# Designing a minibinder against THEM4

The target was the acyl-coenzyme A thioesterase THEM4 from Actinomycetes.

Target sequence: MQARRSGEGVDAQHVFDKRHVGAPGIAHGGAVATVVDDLFGFLLYVVGELAVTRNLNVEYLAPVRLGVPYQCQAELAQRERRKLFMNARVKDQGGLVVVTARALFLTVDVAHFGDEGAATFDMLRRR

Starting binder: MPDRELAERIFRRVVRRPREKGETPTIAELFIEFFRAYTEETDEAVSLGEFFEIFRELYRKYVQ

This is the structural model for those sequences.
């Protein structure tokens, strides 16, 4: 997924691949949740945090169609010390919200990671 | 695709700033600061996978 910073949030345009079919012409709910989770991951880096997911809630309000572009947006709704509350939504081309999502992330102290940041670097070890 | 010239310029700045303060950042701190700085200077969409690859390349060039 390709995403960009938009103000203090992030947005992306996404087309669901035919390989992720849940019903004829409709994306599987798991594929939708994956795209939302990727968007939240991008947002975490934009706000400058490493964090672990405490929970993720996804609401499927209308069918998500394969091969059609959707506008995906996420923002940080609230911060309480180590808690990051994030919201996301997926809109069709007409502006109809077809998916909403909420997540709670718990920050981990980046300054005390030391070699624990090696997991991120290990993802980069291949050429 | 991330802009390689812009990314390299930003990476060099991000690496030098802690050194001027006598600090040694972790790899994670460096990546996050690099990612934030890059996304602040451009509105173009990027993938995390492509961005990790550029980070790896620049890290090997300027830190290793």
């Amino acid at each position: 997924m390709q995403a960009r910073r938009s103000g203090e949030g992030v947005d992306a345009q996404h087309v669901f691949d035919k390989r992720h079919v849940g019903a004829p012409g409709i994306a599987h709910g798991g594929a939708v949740a994956t795209v939302v989770d990727d968007l939240f991951g991008f947002l975490l880096y934009v706000v400058g945090e490493l964090a672990v997911t405490r929970n993720l809630n996804v609401e499927y309000l209308a069918p998500v169609r394969l091969g059609v572009p959707y506008q995906c947006q996420a923002e940080l709704a609230q911060r309480e010390r180590r808690k990051l509350f994030m919201n996301a939504r997926v809109k069709d081309q007409g502006g109809l919200v077809v998916v909403t999502a909420r997540a709670l992330f718990l920050t981990v102290d980046v300054a005390h990671f030391g070699d624990e940041g090696a997991a991120t670097f290990d993802m980069l070890r291949r050429r | 695709m991330p802009d390689r010239e812009l990314a390299e310029r930003i990476f060099r700045r991000v690496v030098r700033r802690p050194r001027e303060k006598g600090e040694t950042p972790t790899i994670a701190e460096l990546f996050i600061e690099f990612f934030r700085a890059y996304t602040e200077e451009t509105d173009e969409a990027v993938s995390l996978g492509e961005f990790f690859e550029i980070f790896r390349e620049l890290y090997r060039k300027y830190v290793q």

Every structure and binding effect described here was predicted by computer, not measured.

## Design 1

The binder received glycine in place of Arg36 and alanine in place of Ser47. Arg36, in helix 2, had lain against target residues Val46 to Gly48, hydrogen-bonding to the Val46 backbone; Ser47 had grazed the target's N-terminus. The design underperformed in silico, with no reliable binding mode. Glycine may have both removed an anchor and loosened the helix.

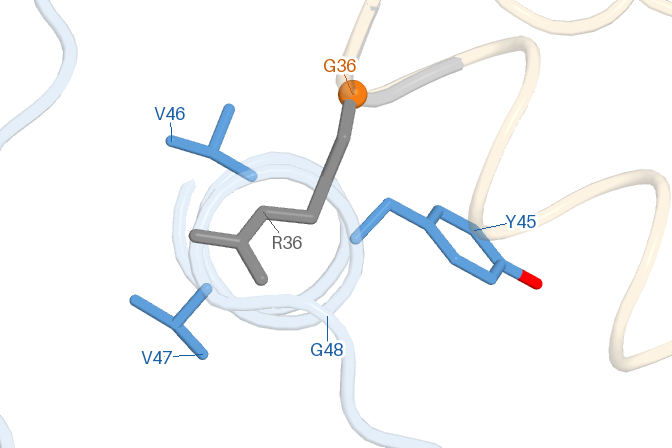
Glycine (orange) in place of Arg36 (gray), overlaid on the earlier pose, with target Tyr45 to Gly48 (blue). The close-ups each come from a single predicted structure, whose polar contacts are dashed; the discussion ignores those that don't recur across predictions.

## Design 2

This design put glutamine in place of Ile27, tyrosine in place of Glu29 and tyrosine in place of Arg56. The old residues had touched the target at Phe121, Val110/Ala111 and Arg125, respectively. The modelled interface improved, making this the incumbent. Gln27 kept its contact, Tyr29 had no stable partner, and Tyr56 met target Phe121 and hydrogen-bonded to Arg125. Separating two arginines plausibly helped, though that substitution was not isolated.

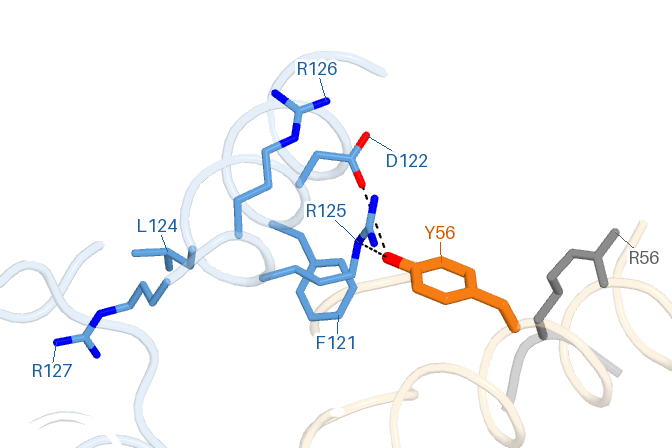
Tyrosine in place of Arg56, near target Phe121 and Arg125.

## Design 3

Helix 3 took alanine in place of Glu50, which had hydrogen-bonded to target Gln2, and leucine in place of Phe52, which had contacted target Tyr45, Phe121 and Arg125. This underperformed the incumbent in silico. Ala50 lost the bond and Leu52 only brushed Phe121; either could have been responsible.

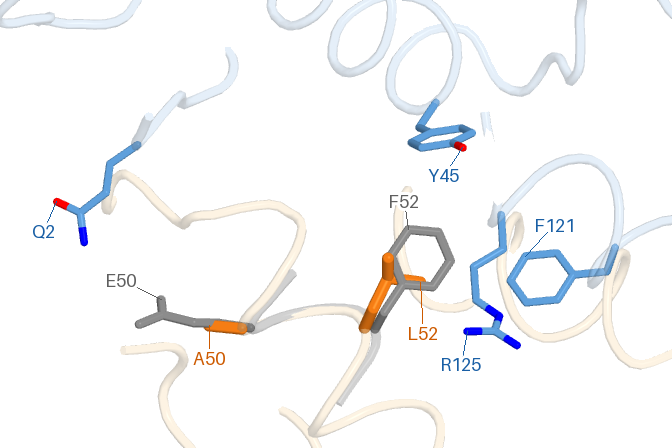
Alanine in place of Glu50 and leucine in place of Phe52, with target Gln2, Tyr45, Phe121 and Arg125.

## Design 4

Next came proline in place of Gln27 and leucine in place of Tyr56. Both had touched target Phe121, and Tyr56 also Arg125. The modelled interface deteriorated, leaving the placement uncertain. Proline might have disturbed the start of helix 2, and leucine's side chain cannot hydrogen-bond.

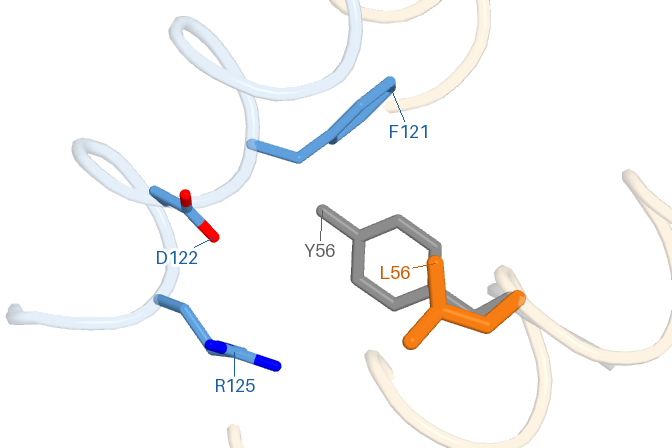
Leucine in place of Tyr56, beside target Phe121 and Arg125.

## Design 5

The only substitution was histidine in place of Phe52, the ring against target Tyr45, Phe121 and Arg125. It underperformed in silico and could not be positioned convincingly. A smaller, polar ring apparently could not stand in for phenylalanine in this background.

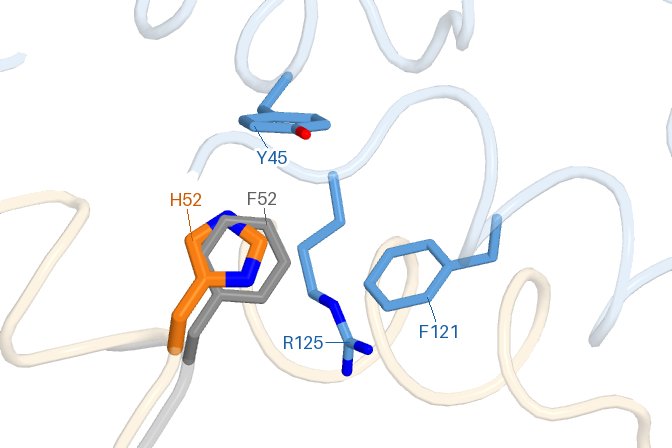
Histidine in place of Phe52, with target Tyr45, Phe121 and Arg125.

## Design 6

A binder loop took leucine in place of Thr26, which had skimmed target Val110 and Gly114. The modelled interface held about level, and the incumbent stayed. Leu26 rested on target Val110 and Ala111, but this extra hydrophobic contact brought no evident benefit.

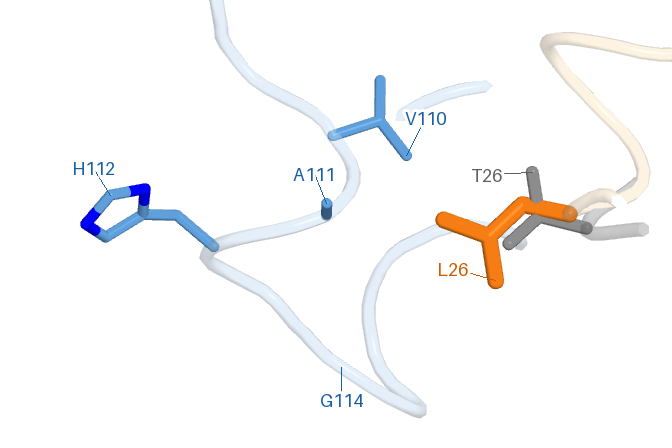
Leucine in place of Thr26, near target Val110 and Ala111.

## Design 7

The loop before helix 3 received phenylalanine in place of Val46, which had touched target Phe42 and made backbone hydrogen bonds with Gln2 and Ala3. The design outperformed the incumbent in silico by a wide margin and replaced it. Phe46 kept the Ala3 bond and the Phe42 contact, while binder Thr39 and Glu40 engaged target Arg5. The larger ring probably filled the space beside Phe42 better.

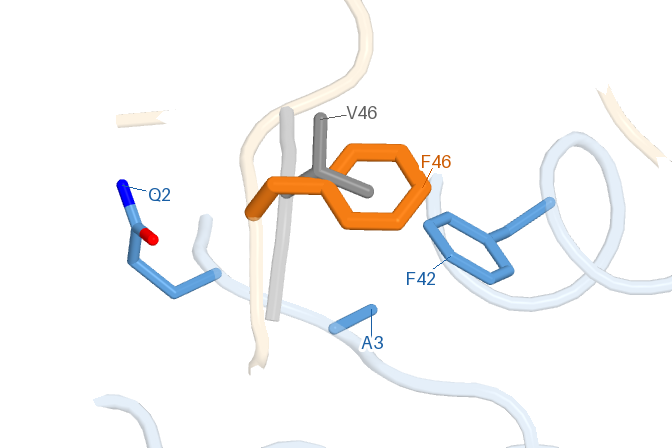
Phenylalanine in place of Val46, with target Gln2, Ala3 and Phe42.

## Design 8

The same loop took alanine in place of Glu44, which had grazed target Ala3 and Arg4, and phenylalanine in place of Ala45, which had touched Gln2 and Ala3. The modelled interface improved, and both were carried forward. Ala44 remained peripheral, whereas Phe45 spread across target Gln2 to Arg4 and Asp11 to Gln13. Covering those strands was the likelier contribution. Farther off, binder Thr24 and Thr26 gained hydrogen bonds to the backbone of target Gly114 and Ala111.

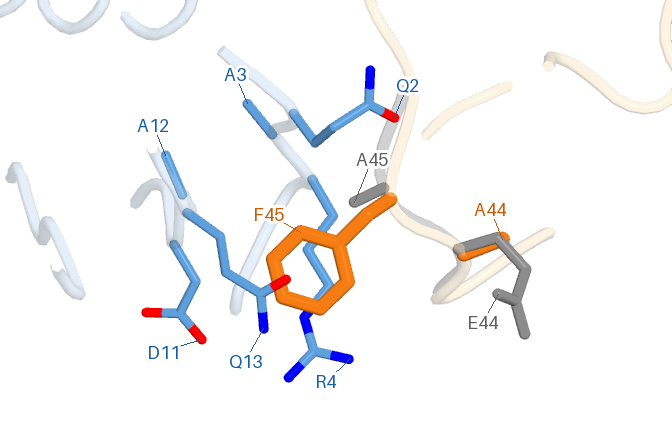
Alanine in place of Glu44 and phenylalanine in place of Ala45, by target Arg4, Asp11 and Gln13.

## Design 9

Here the binder had serine in place of Phe45, which had covered those strands, and glutamine in place of Tyr56, the partner of target Arg125. In silico, it underperformed. Ser45 reached only target Gln2 and Ala3, and Gln56 scarcely met Arg125, suggesting lost coverage at both sites.

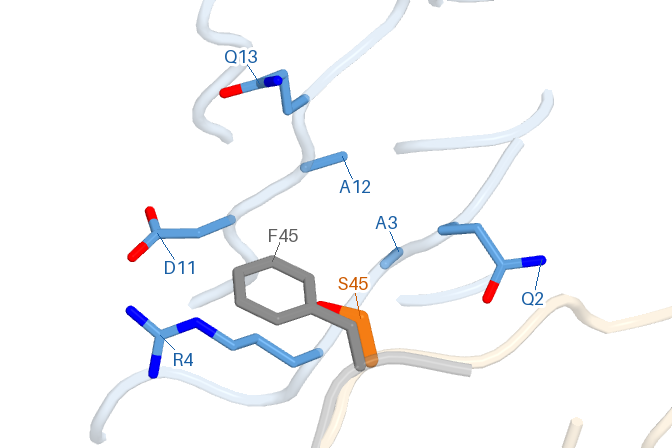
Serine in place of Phe45, facing target Gln2 to Arg4 and Asp11 to Gln13.

## Design 10

This design combined valine in place of Phe31, a helix 2 residue against target Tyr45 and Phe121, with tyrosine in place of the strand-covering Phe45. The modelled interface deteriorated sharply. The binder shifted and Val31 lost target Phe121, perhaps outweighing the new tyrosine's hydrogen bonds to target Arg4 and Asp11.

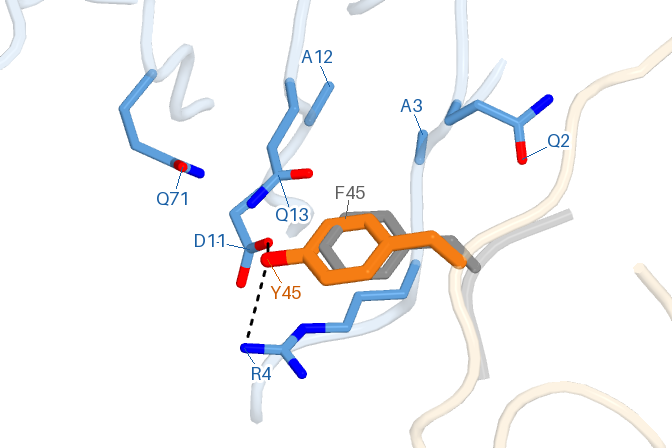
Tyrosine in place of Phe45, near target Arg4 and Asp11.

## Design 11

The substitutions were glycine in place of Arg36, tryptophan in place of Glu40 and asparagine in place of Phe46. The originals had, respectively, bonded to the target's Val46 backbone, formed a salt bridge with Arg5 and contacted Phe42. The design underperformed heavily in silico, without a credible pose. Removing these anchors together left the blame unresolved.

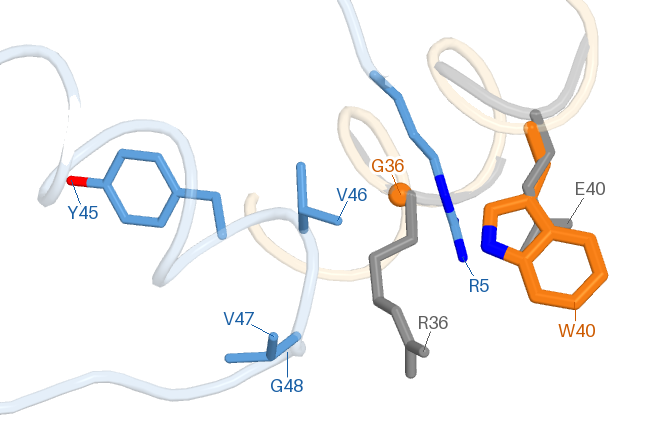
Glycine in place of Arg36 and tryptophan in place of Glu40, overlaid on the earlier pose by target Arg5 and Val46.

## Design 12

The binder took arginine in place of Phe45, glutamine in place of Phe52 and aspartate in place of Tyr56. Phe45 had covered the target's strands, Phe52 had touched its Tyr45, Phe121 and Arg125, and Tyr56 had bonded to Arg125. The design roughly matched the incumbent in silico without displacing it. Arg45 and Asp56 formed salt bridges with target Asp11 and Arg125, and Gln52 bonded to the target's Arg126 backbone. These polar contacts may have offset the lost rings.

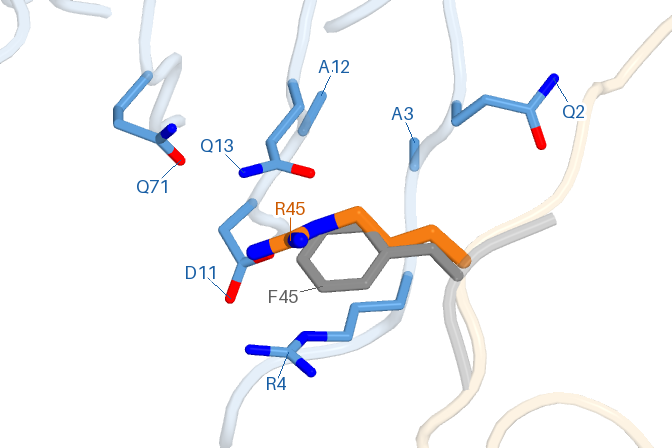
Arginine in place of Phe45, near target Arg4 and Asp11.

## Design 13

Helix 2 received arginine in place of Gln27, tyrosine in place of Phe31 and aspartate in place of Glu40. Their target partners had been Ala118/Phe121, Tyr45/Phe121 and Arg5, respectively. The modelled interface deteriorated greatly. In a shifted pose, Arg27 met target Asp115, Tyr31 lost Phe121, and Asp40, possibly too short, lost the salt bridge.

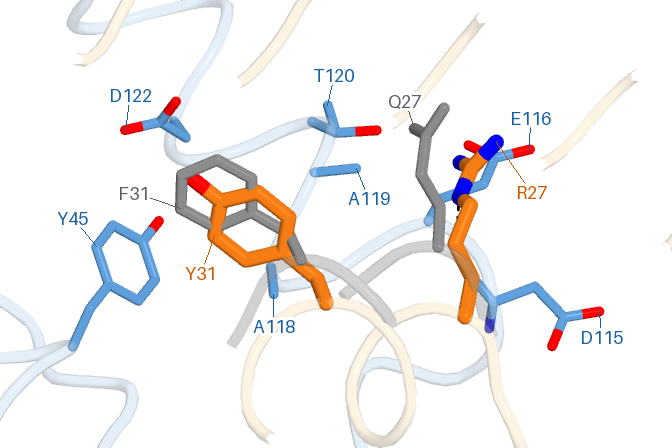
Arginine in place of Gln27 and tyrosine in place of Phe31, with target Tyr45, Asp115 and Ala118.

## Design 14

This one had valine in place of Glu23, leucine in place of Phe35 and isoleucine in place of Leu48. Glu23 had touched target Phe113; the others had met target Phe42 and Tyr45, and Phe35 also Val46. It underperformed severely in silico. Val23 lost its contact and Ile48 lost Tyr45. Leu35 kept its partners but may have filled the space less well.

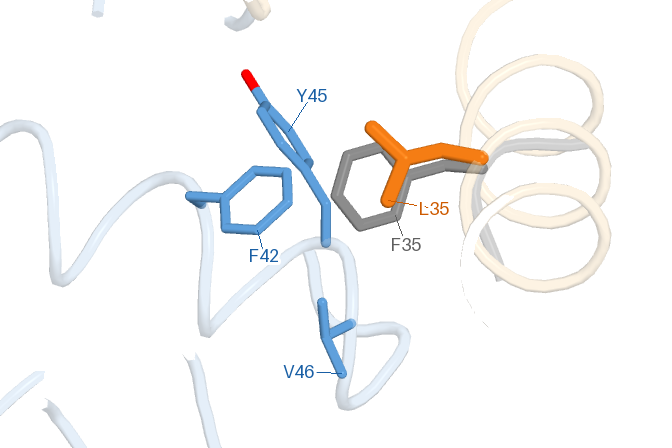
Leucine in place of Phe35, against target Phe42, Tyr45 and Val46.

## Design 15

The single substitution was tyrosine in place of Phe35, which had sat against target Phe42, Tyr45 and Val46. The modelled interface deteriorated drastically, and no dependable pose emerged. This hydrophobic site probably offered the added hydroxyl neither room nor a partner.

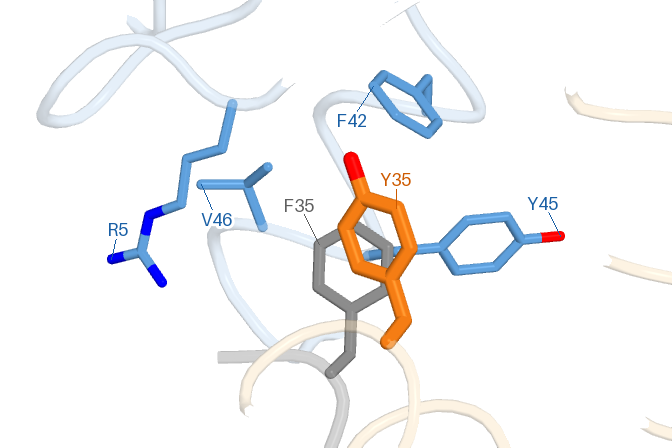
Tyrosine in place of Phe35, with target Phe42, Tyr45 and Val46.

## Design 16

Tyrosine in place of Phe31, the ring touching target Tyr45 and Phe121, was now tried alone. It underperformed in silico by a large margin. Tyr31 lost Phe121, and the preceding loop lost hydrogen bonds to target Ala111 and Gly114. As with valine, the result suggested a need to reach both target rings.

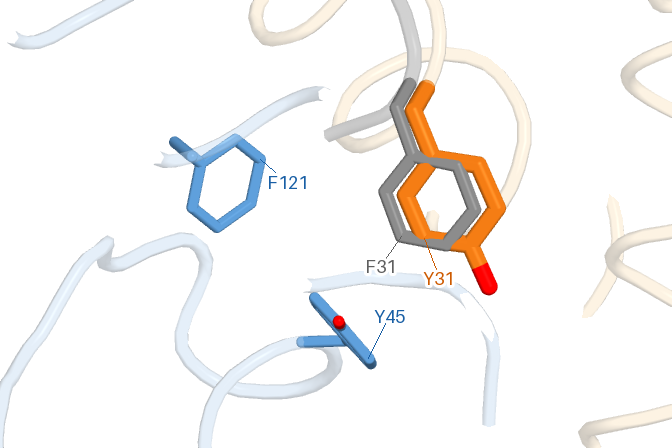
Tyrosine in place of Phe31, with target Tyr45 and Phe121.

## Design 17

The binder carried isoleucine in place of Phe46, histidine in place of Phe52 and leucine in place of Tyr56. Phe46 had met target Ala3 and Phe42, Phe52 target Tyr45, Phe121 and Arg125, and Tyr56 Arg125. The modelled interface deteriorated markedly. Ile46 kept its partners, His52 retained only Arg125, and Leu56 hardly reached it. Reduced aromatic packing was a plausible cause.

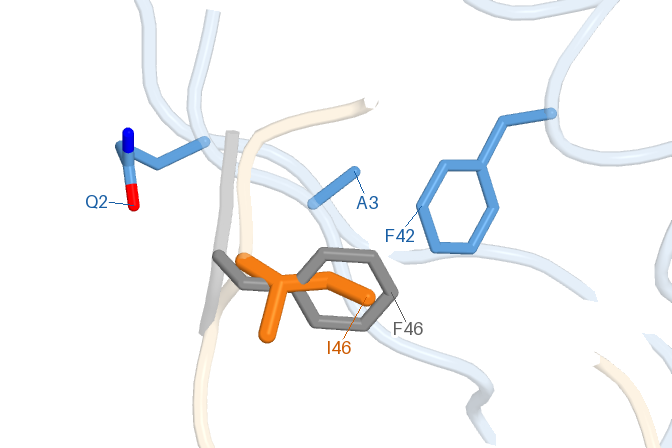
Isoleucine in place of Phe46, near target Ala3 and Phe42.

## Design 18

This design paired tyrosine in place of Phe46, the neighbor of target Ala3 and Phe42, with arginine in place of Tyr56, which had bonded to target Arg125. It underperformed badly in silico and adopted a different pose. Tyr46 left both partners for a backbone bond with target Tyr45, and Arg56 lay near Arg125. An unwelcome hydroxyl, charge repulsion or both could explain this.

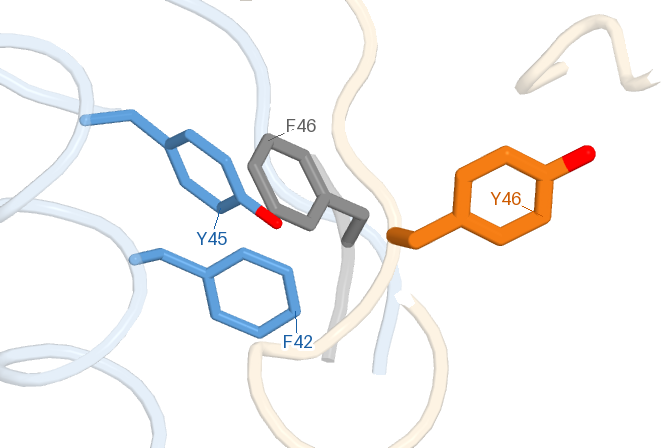
Tyrosine in place of Phe46, with the old binder overlaid on the new pose by target Phe42 and Tyr45.

## Design 19

The binder took histidine in place of Thr26, which had hydrogen-bonded to the backbone of target Ala111 and His112, and glutamate in place of Tyr56, beside target Arg125. The modelled interface was essentially no better or worse, so the incumbent remained. His26 traded those bonds for packing on target Val110, Gly117 and Thr120, while Glu56 formed a salt bridge with Arg125. Gains and losses seemingly balanced.

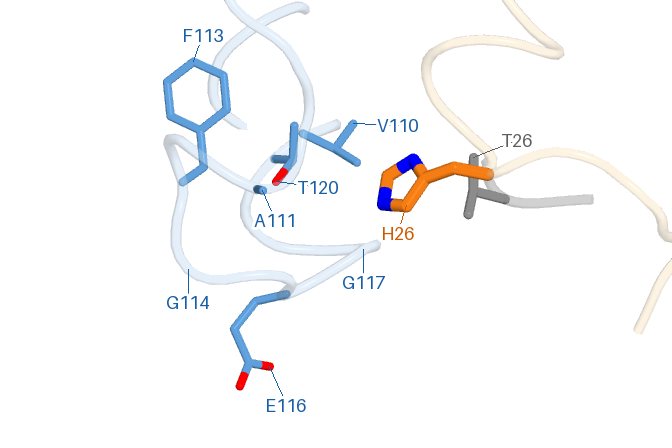
Histidine in place of Thr26, near target Val110, Gly117 and Thr120.

## What the predictions favor

Design 8 was the best overall, far outperforming the start in silico with a confidently modelled interface. It carried Gln27, Tyr29, Ala44, Phe45, Phe46 and Tyr56.

Final binder: MPDRELAERIFRRVVRRPREKGETPTQAYLFIEFFRAYTEETDAFFSLGEFFEIFYELYRKYVQ

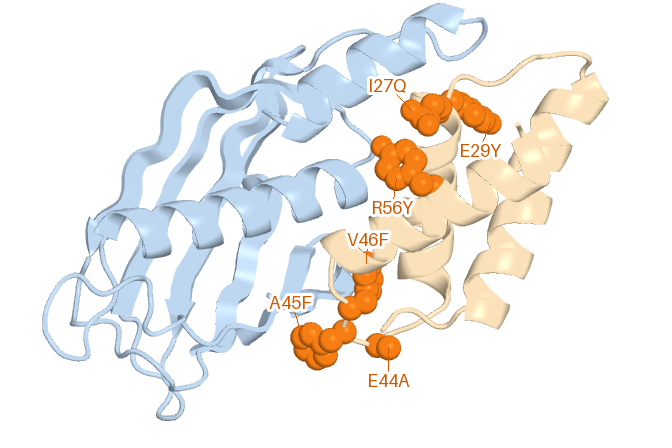
The final complex, with the target pale blue, the binder pale orange and substituted side chains as orange spheres.

The predictions favored phenylalanine at binder positions 31, 35 and 46, covering the hydrophobic surface of target Phe42, Tyr45, Val46 and Phe121, with binder Leu48 alongside. Binder position 45 suited a large side chain across the target's strands, either phenylalanine or possibly arginine paired with Asp11. Facing target Arg125, position 56 accepted tyrosine or, in combinations, an acidic residue. Phenylalanine was the safest choice at 52, although glutamine was tolerated in one combination. Binder Arg36 and Glu40 appeared worth keeping for their polar contacts, while position 26 was more forgiving.

The clearest things to avoid were tyrosine at binder positions 31 and 35 and histidine at 52. On evidence from combined substitutions, the predictions also discouraged glycine at 36, replacing Phe46, and a positive charge opposite target Arg125.